# Shaping a minibinder for a dihydroxyacetone kinase subunit

The target is the ADP-binding subunit of dihydroxyacetone kinase from Deinococcus, or possibly one domain of it. The site is a largely helical surface with nonpolar patches, charged residues and a few neighbouring loops. The binder is a helical protein of 68 residues.

Target sequence: MTSKQSVPTAQAVGMVQMLIDEVAAQPGLALGQAFSLARGRMAARPGPPEVGGALEDLGLTLTGSTDNLEAPLYGNVFLAMAGALQGADTVDRENFGEALTAGLDSVQTVGDTSPARRQLIDTLIAARNAYREAAQDGQPFAVCLDRMVAASQTVSQLDDAPASRTLPALILQTMARSLQGALN

Starting binder: MKISREAFYNFYDFILQLAEAKGKLTDELIKELDEQREAFLDSDDDDDDIDEHLRGLVRIFRKIIKKK

Modelled complex:
Amino acid sequence: MTSKQSVPTAQAVGMVQMLIDEVAAQPGLALGQAFSLARGRMAARPGPPEVGGALEDLGLTLTGSTDNLEAPLYGNVFLAMAGALQGADTVDRENFGEALTAGLDSVQTVGDTSPARRQLIDTLIAARNAYREAAQDGQPFAVCLDRMVAASQTVSQLDDAPASRTLPALILQTMARSLQGALN
Amino acid sequence: MKISREAFYNFYDFILQLAEAKGKLTDELIKELDEQREAFLDSDDDDDDIDEHLRGLVRIFRKIIKKK
Repeated sequence: MTSKQSVPTAQAVGMVQMLIDEVAAQPGLALGQAFSLARGRMAARPGPPEVGGALEDLGLTLTGSTDNLEAPLYGNVFLAMAGALQGADTVDRENFGEALTAGLDSVQTVGDTSPARRQLIDTLIAARNAYREAAQDGQPFAVCLDRMVAASQTVSQLDDAPASRTLPALILQTMARSLQGALN
Repeated sequence: MKISREAFYNFYDFILQLAEAKGKLTDELIKELDEQREAFLDSDDDDDDIDEHLRGLVRIFRKIIKKK
């Protein structure tokens, strides 16, 4: 029996659910409430669970939020990822990499300069580049995810956030750990 | 949380800017965006109507980010 190299789309919805749980659990993080509201939208979505739809529901909830000026920034990332994963039966090394690239492109291309946007962009650049390099070297999906997380955490340390991860790094780690759990 | 009408205009503007930056702002895409904007202007301020109009914009956004 070979190791899994893909996660079925219905199971990959768990990645979005874990993401909502992890961000909502962060004390004092205003974005946590916006993430929590995505649960209702996801629960109301008709049809079989699929990861593109879950990311779309999270992205729309964040884009529509009026409680936090940075929520649309993250919303656009998740909407772009949702588009790249739309219609996929599984999440694998190739299409997750495409989703990362789509998310980065969406926030790099349009938007004002702000510290939060800079932090997100710098983190996504490092994470996507490390992921892509590992994929180009022929590494398995789980290893590409490890490289993504490691790169994201290096950027976080350079921002002098000693004991805690930045929000972009937390998001990437949560996605990676959820997918890796499903690959086992 | 309530989705505001500002969310529609913000996402509409984002889609327009992204399409232009990617070289995908065709006459057909502009027509689709105009149709969504007109439908939104004719709608009530009900939260359910705003959500449906946002999802209409997502369908257009999807065309911009797809490589296939």

Every structure and outcome here is a computed prediction, with no measured affinity behind it. Mutations are always in the binder, and each round starts from the best design so far.

## Round 1: tryptophan in place of Phe11, arginine in place of Asp51

Q: Phe11 rests on the target's Thr63 and Leu79, and Asp51 forms a salt bridge with its Arg41. Could you tell me whether these mutations improve predicted affinity?

A: No, predicted affinity is steady, and neither is kept. Trp11 hydrogen-bonds to the target's Asn76 and touches Leu79 and Ala80, while Arg51 puts a like charge beside Arg41. Gains and losses may cancel.

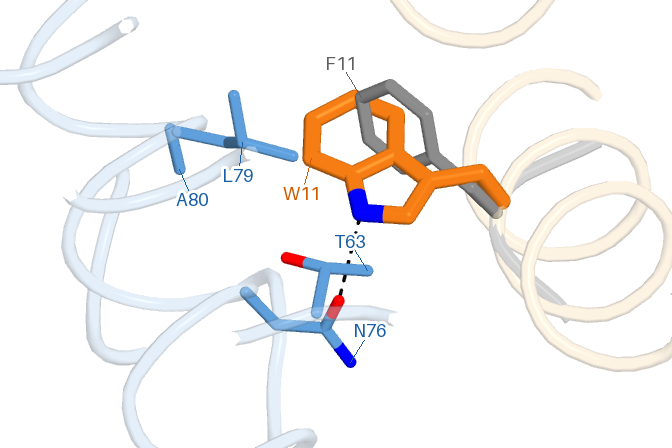
Tryptophan in place of Phe11 near the target's Asn76 and Leu79, with the old binder laid onto the new pose, the old side chain gray, the new orange and target residues blue. These views use one predicted model apiece and draw its polar contacts as dashes; a bond that most other predictions lack is treated as absent in the text.

## Round 2: methionine in place of Lys22, lysine in place of Arg55

Q: Lys22 pairs with the target's Asp105. Arg55 bridges to its Glu56 and Asp57 and lies on Leu60, close to the positive Arg41 and Arg45. Do these mutations give the target a stronger predicted partner?

A: No, a weaker one is predicted, with no reliable pose. Methionine cannot form a salt bridge, and lysine may span two acids less well than arginine. Either could be responsible.

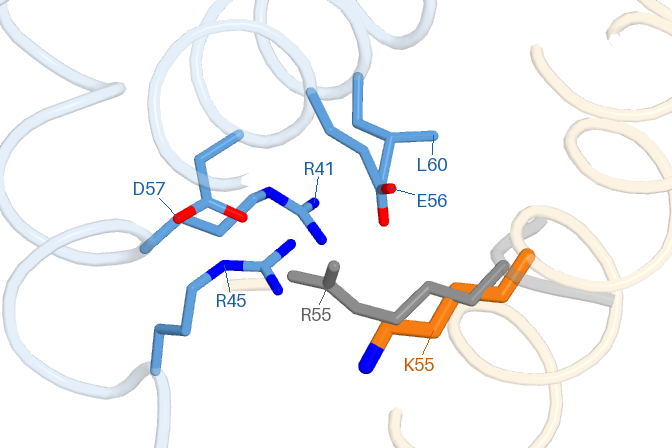
Lysine in place of Arg55, with the target's Glu56, Asp57 and Leu60.

## Round 3: phenylalanine in place of Arg55

Q: Arg55 still pairs with the target's two acids. Would this mutation alone be expected to raise or lower binding?

A: Lower it, most likely, and the binder's placement becomes uncertain. The salt bridges probably matter more than any relief from repulsion by the target's nearby arginines.

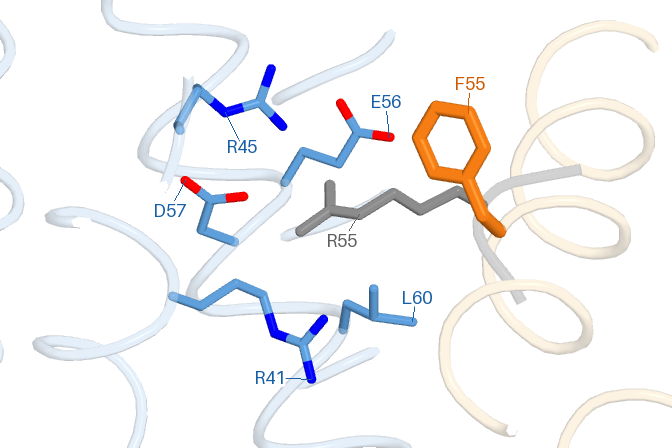
Phenylalanine in place of Arg55, with the target's Arg41, Glu56 and Asp57.

## Round 4: tyrosine in place of Ala7, glutamate in place of Arg55

Q: Ala7 sits against the target's Gly64, and Arg55 against its acidic pair. Would these mutations make the binder better?

A: Probably not; it looks far worse, and no dependable pose emerges. Glutamate would face two negative charges, and tyrosine may not fit where alanine meets the target's backbone.

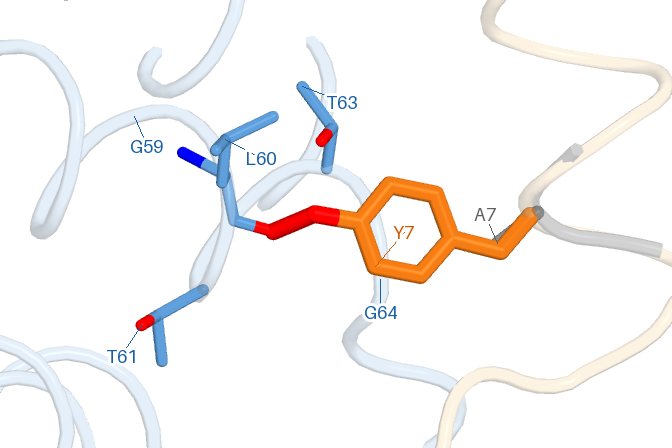
Tyrosine in place of Ala7, with the target's Leu60, Thr63 and Gly64.

## Round 5: histidine in place of Lys22, phenylalanine in place of Arg55

Q: These residues bridge to the target's Asp105 and to its Glu56 and Asp57, respectively. I'd be obliged to know whether replacing both improves predicted affinity.

A: No, predicted affinity drops, and the pose is unresolved. Phe55 already hurts alone, so this says little about the mostly uncharged histidine.

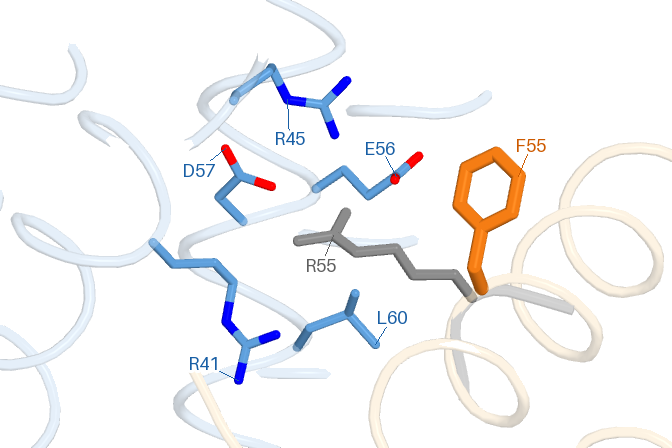
Phenylalanine in place of Arg55, laid onto the earlier pose near the target's Glu56 and Asp57.

## Round 6: leucine in place of Ala7, tryptophan in place of Arg55

Q: Ala7 touches the target's Gly64, and Arg55 its Glu56, Asp57 and Leu60. Could you check whether these mutations make a stronger predicted partner?

A: No, a far weaker one is predicted, without a trustworthy pose. Both large drops so far involve enlarging Ala7, which suggests crowding, although Arg55 changes each time too.

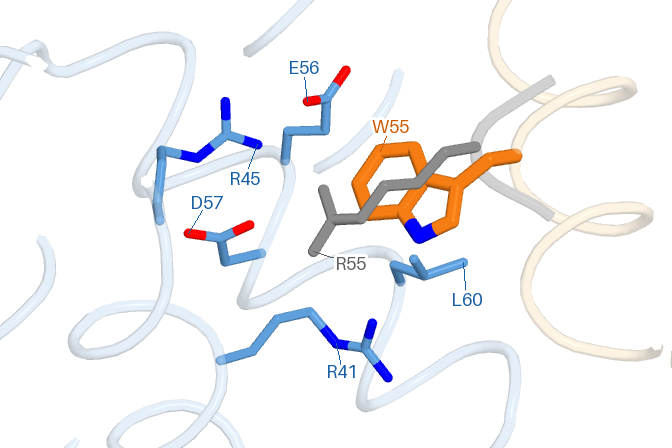
Tryptophan in place of Arg55, with the target's Glu56, Asp57 and Leu60.

## Round 7: tyrosine in place of Phe14

Q: Phe14 lies against the target's Asn76, Ser106 and Val110. Relative to the best design so far, still the starting one, would tyrosine be expected to raise or lower binding?

A: Raise it, most likely, and Tyr14 is kept. The ring still meets Asn76 and Val110, and the residue now hydrogen-bonds to the backbone of Ser106. The added hydroxyl probably anchors it without sacrificing packing.

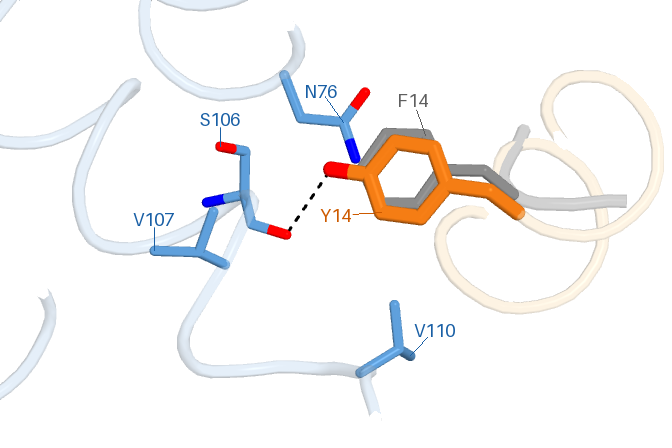
Tyrosine in place of Phe14, with the target's Asn76, Ser106 and Val110.

## Round 8: valine in place of Met1, phenylalanine in place of Ile3

Q: In the binder's opening loop, Met1 touches the target's Arg41 and Thr61, and Ile3 its Gly64. Would these mutations make the binder better?

A: Probably, yes, and both carry forward. Val1 only grazes the target's Leu37, while Phe3 spreads across Arg41, Leu60, Thr61 and Gly64. The ring plausibly takes over the surface methionine leaves, though neither mutation is tested alone.

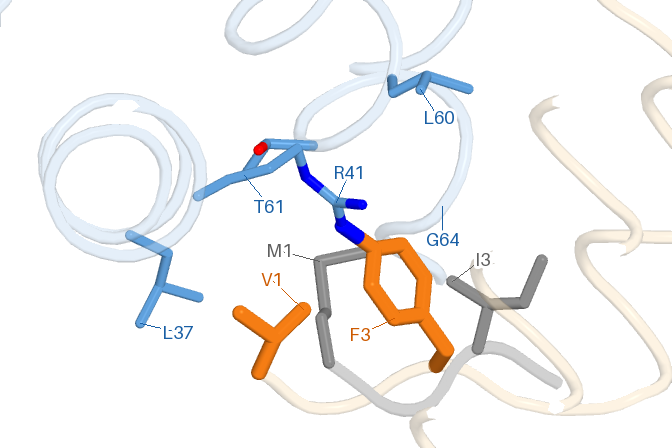
Valine in place of Met1 and phenylalanine in place of Ile3, with the target's Leu37, Arg41, Leu60 and Gly64.

## Round 9: phenylalanine in place of Tyr14, proline in place of Asp27, aspartate in place of Arg62

Q: Tyr14 bonds to the target's Ser106, Asp27 has no lasting contact, and Arg62 engages the target's Glu56 and Gln86. Could you tell me whether this trio improves predicted affinity?

A: No, predicted affinity drops, and the trio is discarded. Phe14 loses the hydrogen bond, and Asp62 brings a like charge to Glu56, although the binder's Arg59 now pairs with that acid. Pro27 stays off the target but may strain the second helix.

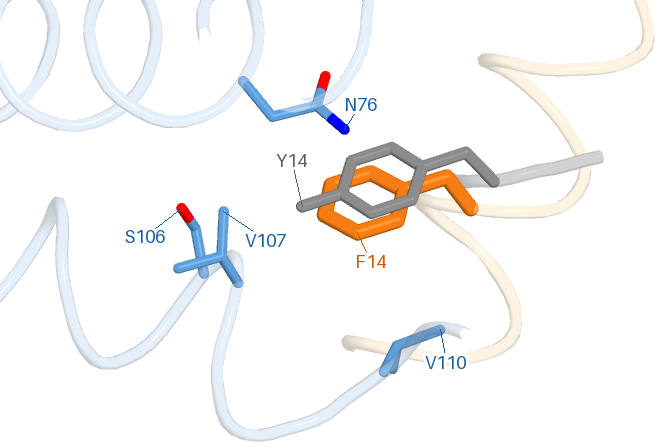
Phenylalanine in place of Tyr14, with the target's Asn76, Ser106 and Val110.

## Round 10: tyrosine in place of Phe11, phenylalanine in place of Leu18 and of Arg55

Q: Phe11 contacts the target's Thr63 and Leu79, Leu18 its Thr109, and Arg55 its acidic pair. If you have time, could you check whether these mutations yield a stronger predicted partner?

A: No, a weaker one is predicted. Tyr11 keeps the same neighbours, and Phe18 also reaches the target's Asp105 and Val110. Phe55 leans on Glu56 and Leu60 without salt bridges, the likeliest cost given round 3.

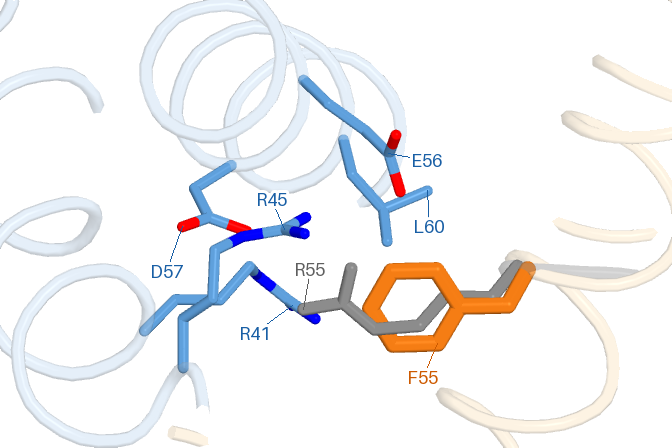
Phenylalanine in place of Arg55, with the target's Glu56, Asp57 and Leu60.

## Round 11: serine in place of Val1, methionine in place of Leu54

Q: Val1 just brushes the target's Leu37, and Leu54 its Leu60. Would these mutations be expected to raise or lower binding?

A: Raise it, most likely, so both stay. Ser1 makes no stable contact, while Met54 settles onto Leu60. Methionine's flexible reach may help, as may removing a largely idle nonpolar side chain from the terminus.

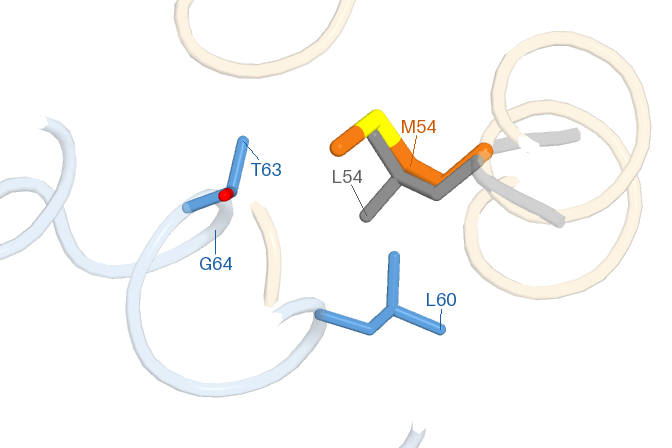
Methionine in place of Leu54, with the target's Leu60, Thr63 and Gly64.

## Round 12: tryptophan in place of Arg62

Q: Arg62 forms a salt bridge with the target's Glu56 and rests on its Gln86. Would tryptophan make the binder better?

A: Probably, yes, and it is kept. Trp62 covers the target's Glu56, Ala82, Gly83 and Gln86 and hydrogen-bonds to the backbone of Leu79. Small alanine and glycine residues leave room for a broad ring, whose fit apparently outweighs the lost salt bridge.

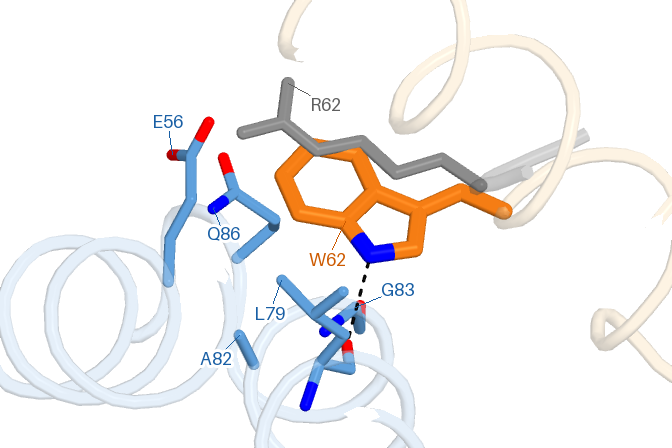
Tryptophan in place of Arg62, with the target's Glu56, Leu79, Ala82, Gly83 and Gln86.

## Round 13: arginine in place of Lys68

Q: Lys68 ends the binder and has no regular contact with the target. I'd be obliged to know whether arginine improves predicted affinity.

A: No, predicted affinity is steady, and lysine stays. Arg68 keeps the charge and finds no lasting partner either.

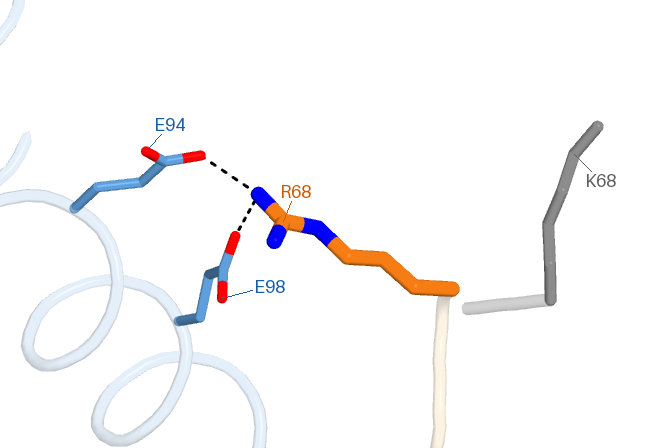
Arginine in place of Lys68, with the old binder laid onto the new pose and the target's Glu94 and Glu98 drawn.

## Round 14: leucine in place of Lys2, glutamate in place of Asp47 and of Asp51

Q: Lys2 and Asp47 have no persistent contacts, while Asp51 pairs with the target's Arg41. Do these mutations give a stronger predicted partner than the best design so far?

A: Yes, a stronger one is predicted, and all three carry forward. Leu2 lies on the target's Thr61, Gly64 and Ser65, and both glutamates bridge to Arg41. The binder's Phe3 also gains a backbone hydrogen bond with Gly64. Longer acids and a better-seated loop may both contribute.

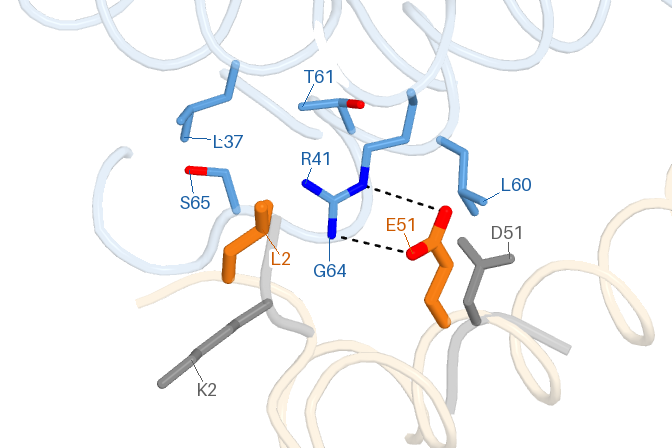
Leucine in place of Lys2 and glutamate in place of Asp51, with the target's Arg41, Thr61, Gly64 and Ser65.

## Round 15: methionine in place of Phe11, tyrosine in place of Met54, proline in place of Phe61

Q: Phe11 meets the target's Thr63 and Leu79, Met54 its Leu60, Thr63 and Gly64, and Phe61 its Leu79, Ala80 and Ser106. Would these mutations be expected to raise or lower binding?

A: Lower it sharply, most likely, with no credible pose. Two rings leave Leu79, proline may disrupt the third helix, and tyrosine may crowd Gly64. Their effects cannot be separated.

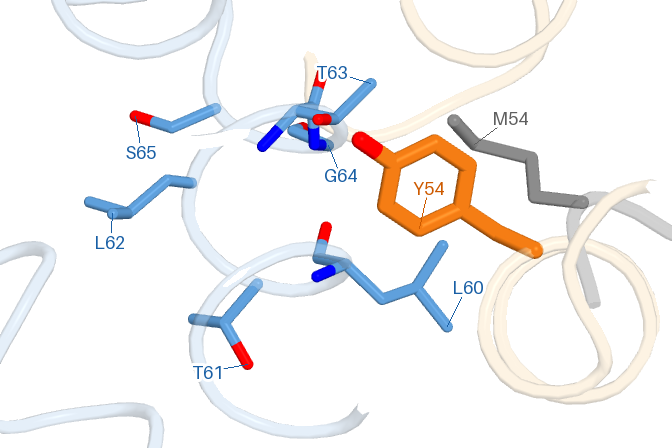
Tyrosine in place of Met54, laid onto the earlier pose near the target's Leu60, Thr63 and Gly64.

## Round 16: arginine in place of Lys68

Q: Lys68 still has no settled contact with the target. Would arginine make the updated binder better?

A: Probably not; it looks unchanged, and lysine stays. Arg68 again fails to engage the target.

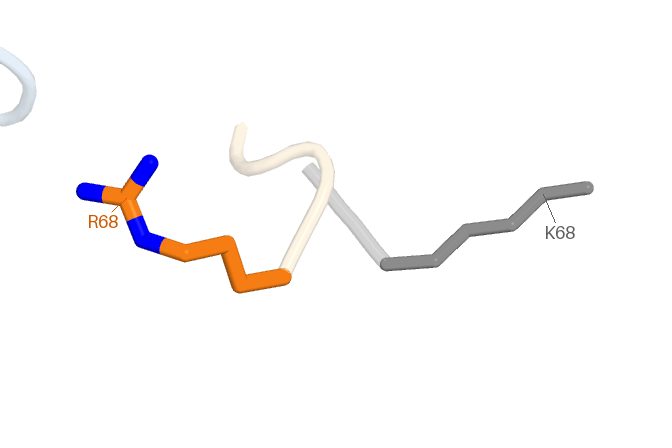
Arginine in place of Lys68, with no target residue close enough to draw.

## What this target wants

The overall best design comes from round 14. It is predicted to bind far better than the start, with a confidently modelled interface.

Final binder: SLFSREAFYNFYDYILQLAEAKGKLTDELIKELDEQREAFLDSDDDEDDIEEHMRGLVRIFWKIIKKK

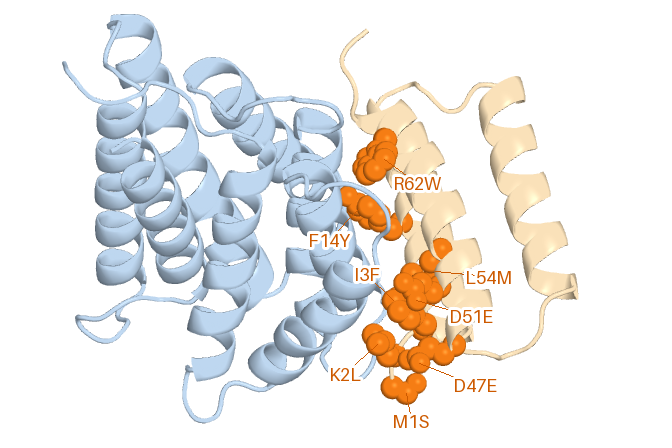
The final complex, with the target pale blue, the binder pale orange and side chains that differ from the start as orange spheres.

The predictions favor an aromatic centre, with the binder's Phe11 and Phe61 on the target's Leu79. Beside them, Tyr14 and Trp62 each combine ring packing with a hydrogen bond to the target's backbone. Nonpolar Leu2, Phe3 and Met54 suit the target's stretch from Leu60 to Ser65, where a small residue at binder position 7 appears safest.

They also favor matched charges: binder Arg55 against the target's Glu56 and Asp57, and glutamates at 47 and 51 against its Arg41. Lys22 retains its bridge to the target's Asp105, though its value is never isolated.

The clearest thing to avoid is replacing Arg55, since every variant that does so is predicted to bind less well. Bulk at position 7, an acid at 62 and prolines within helices also look unfavorable, but only on the evidence of combined mutations.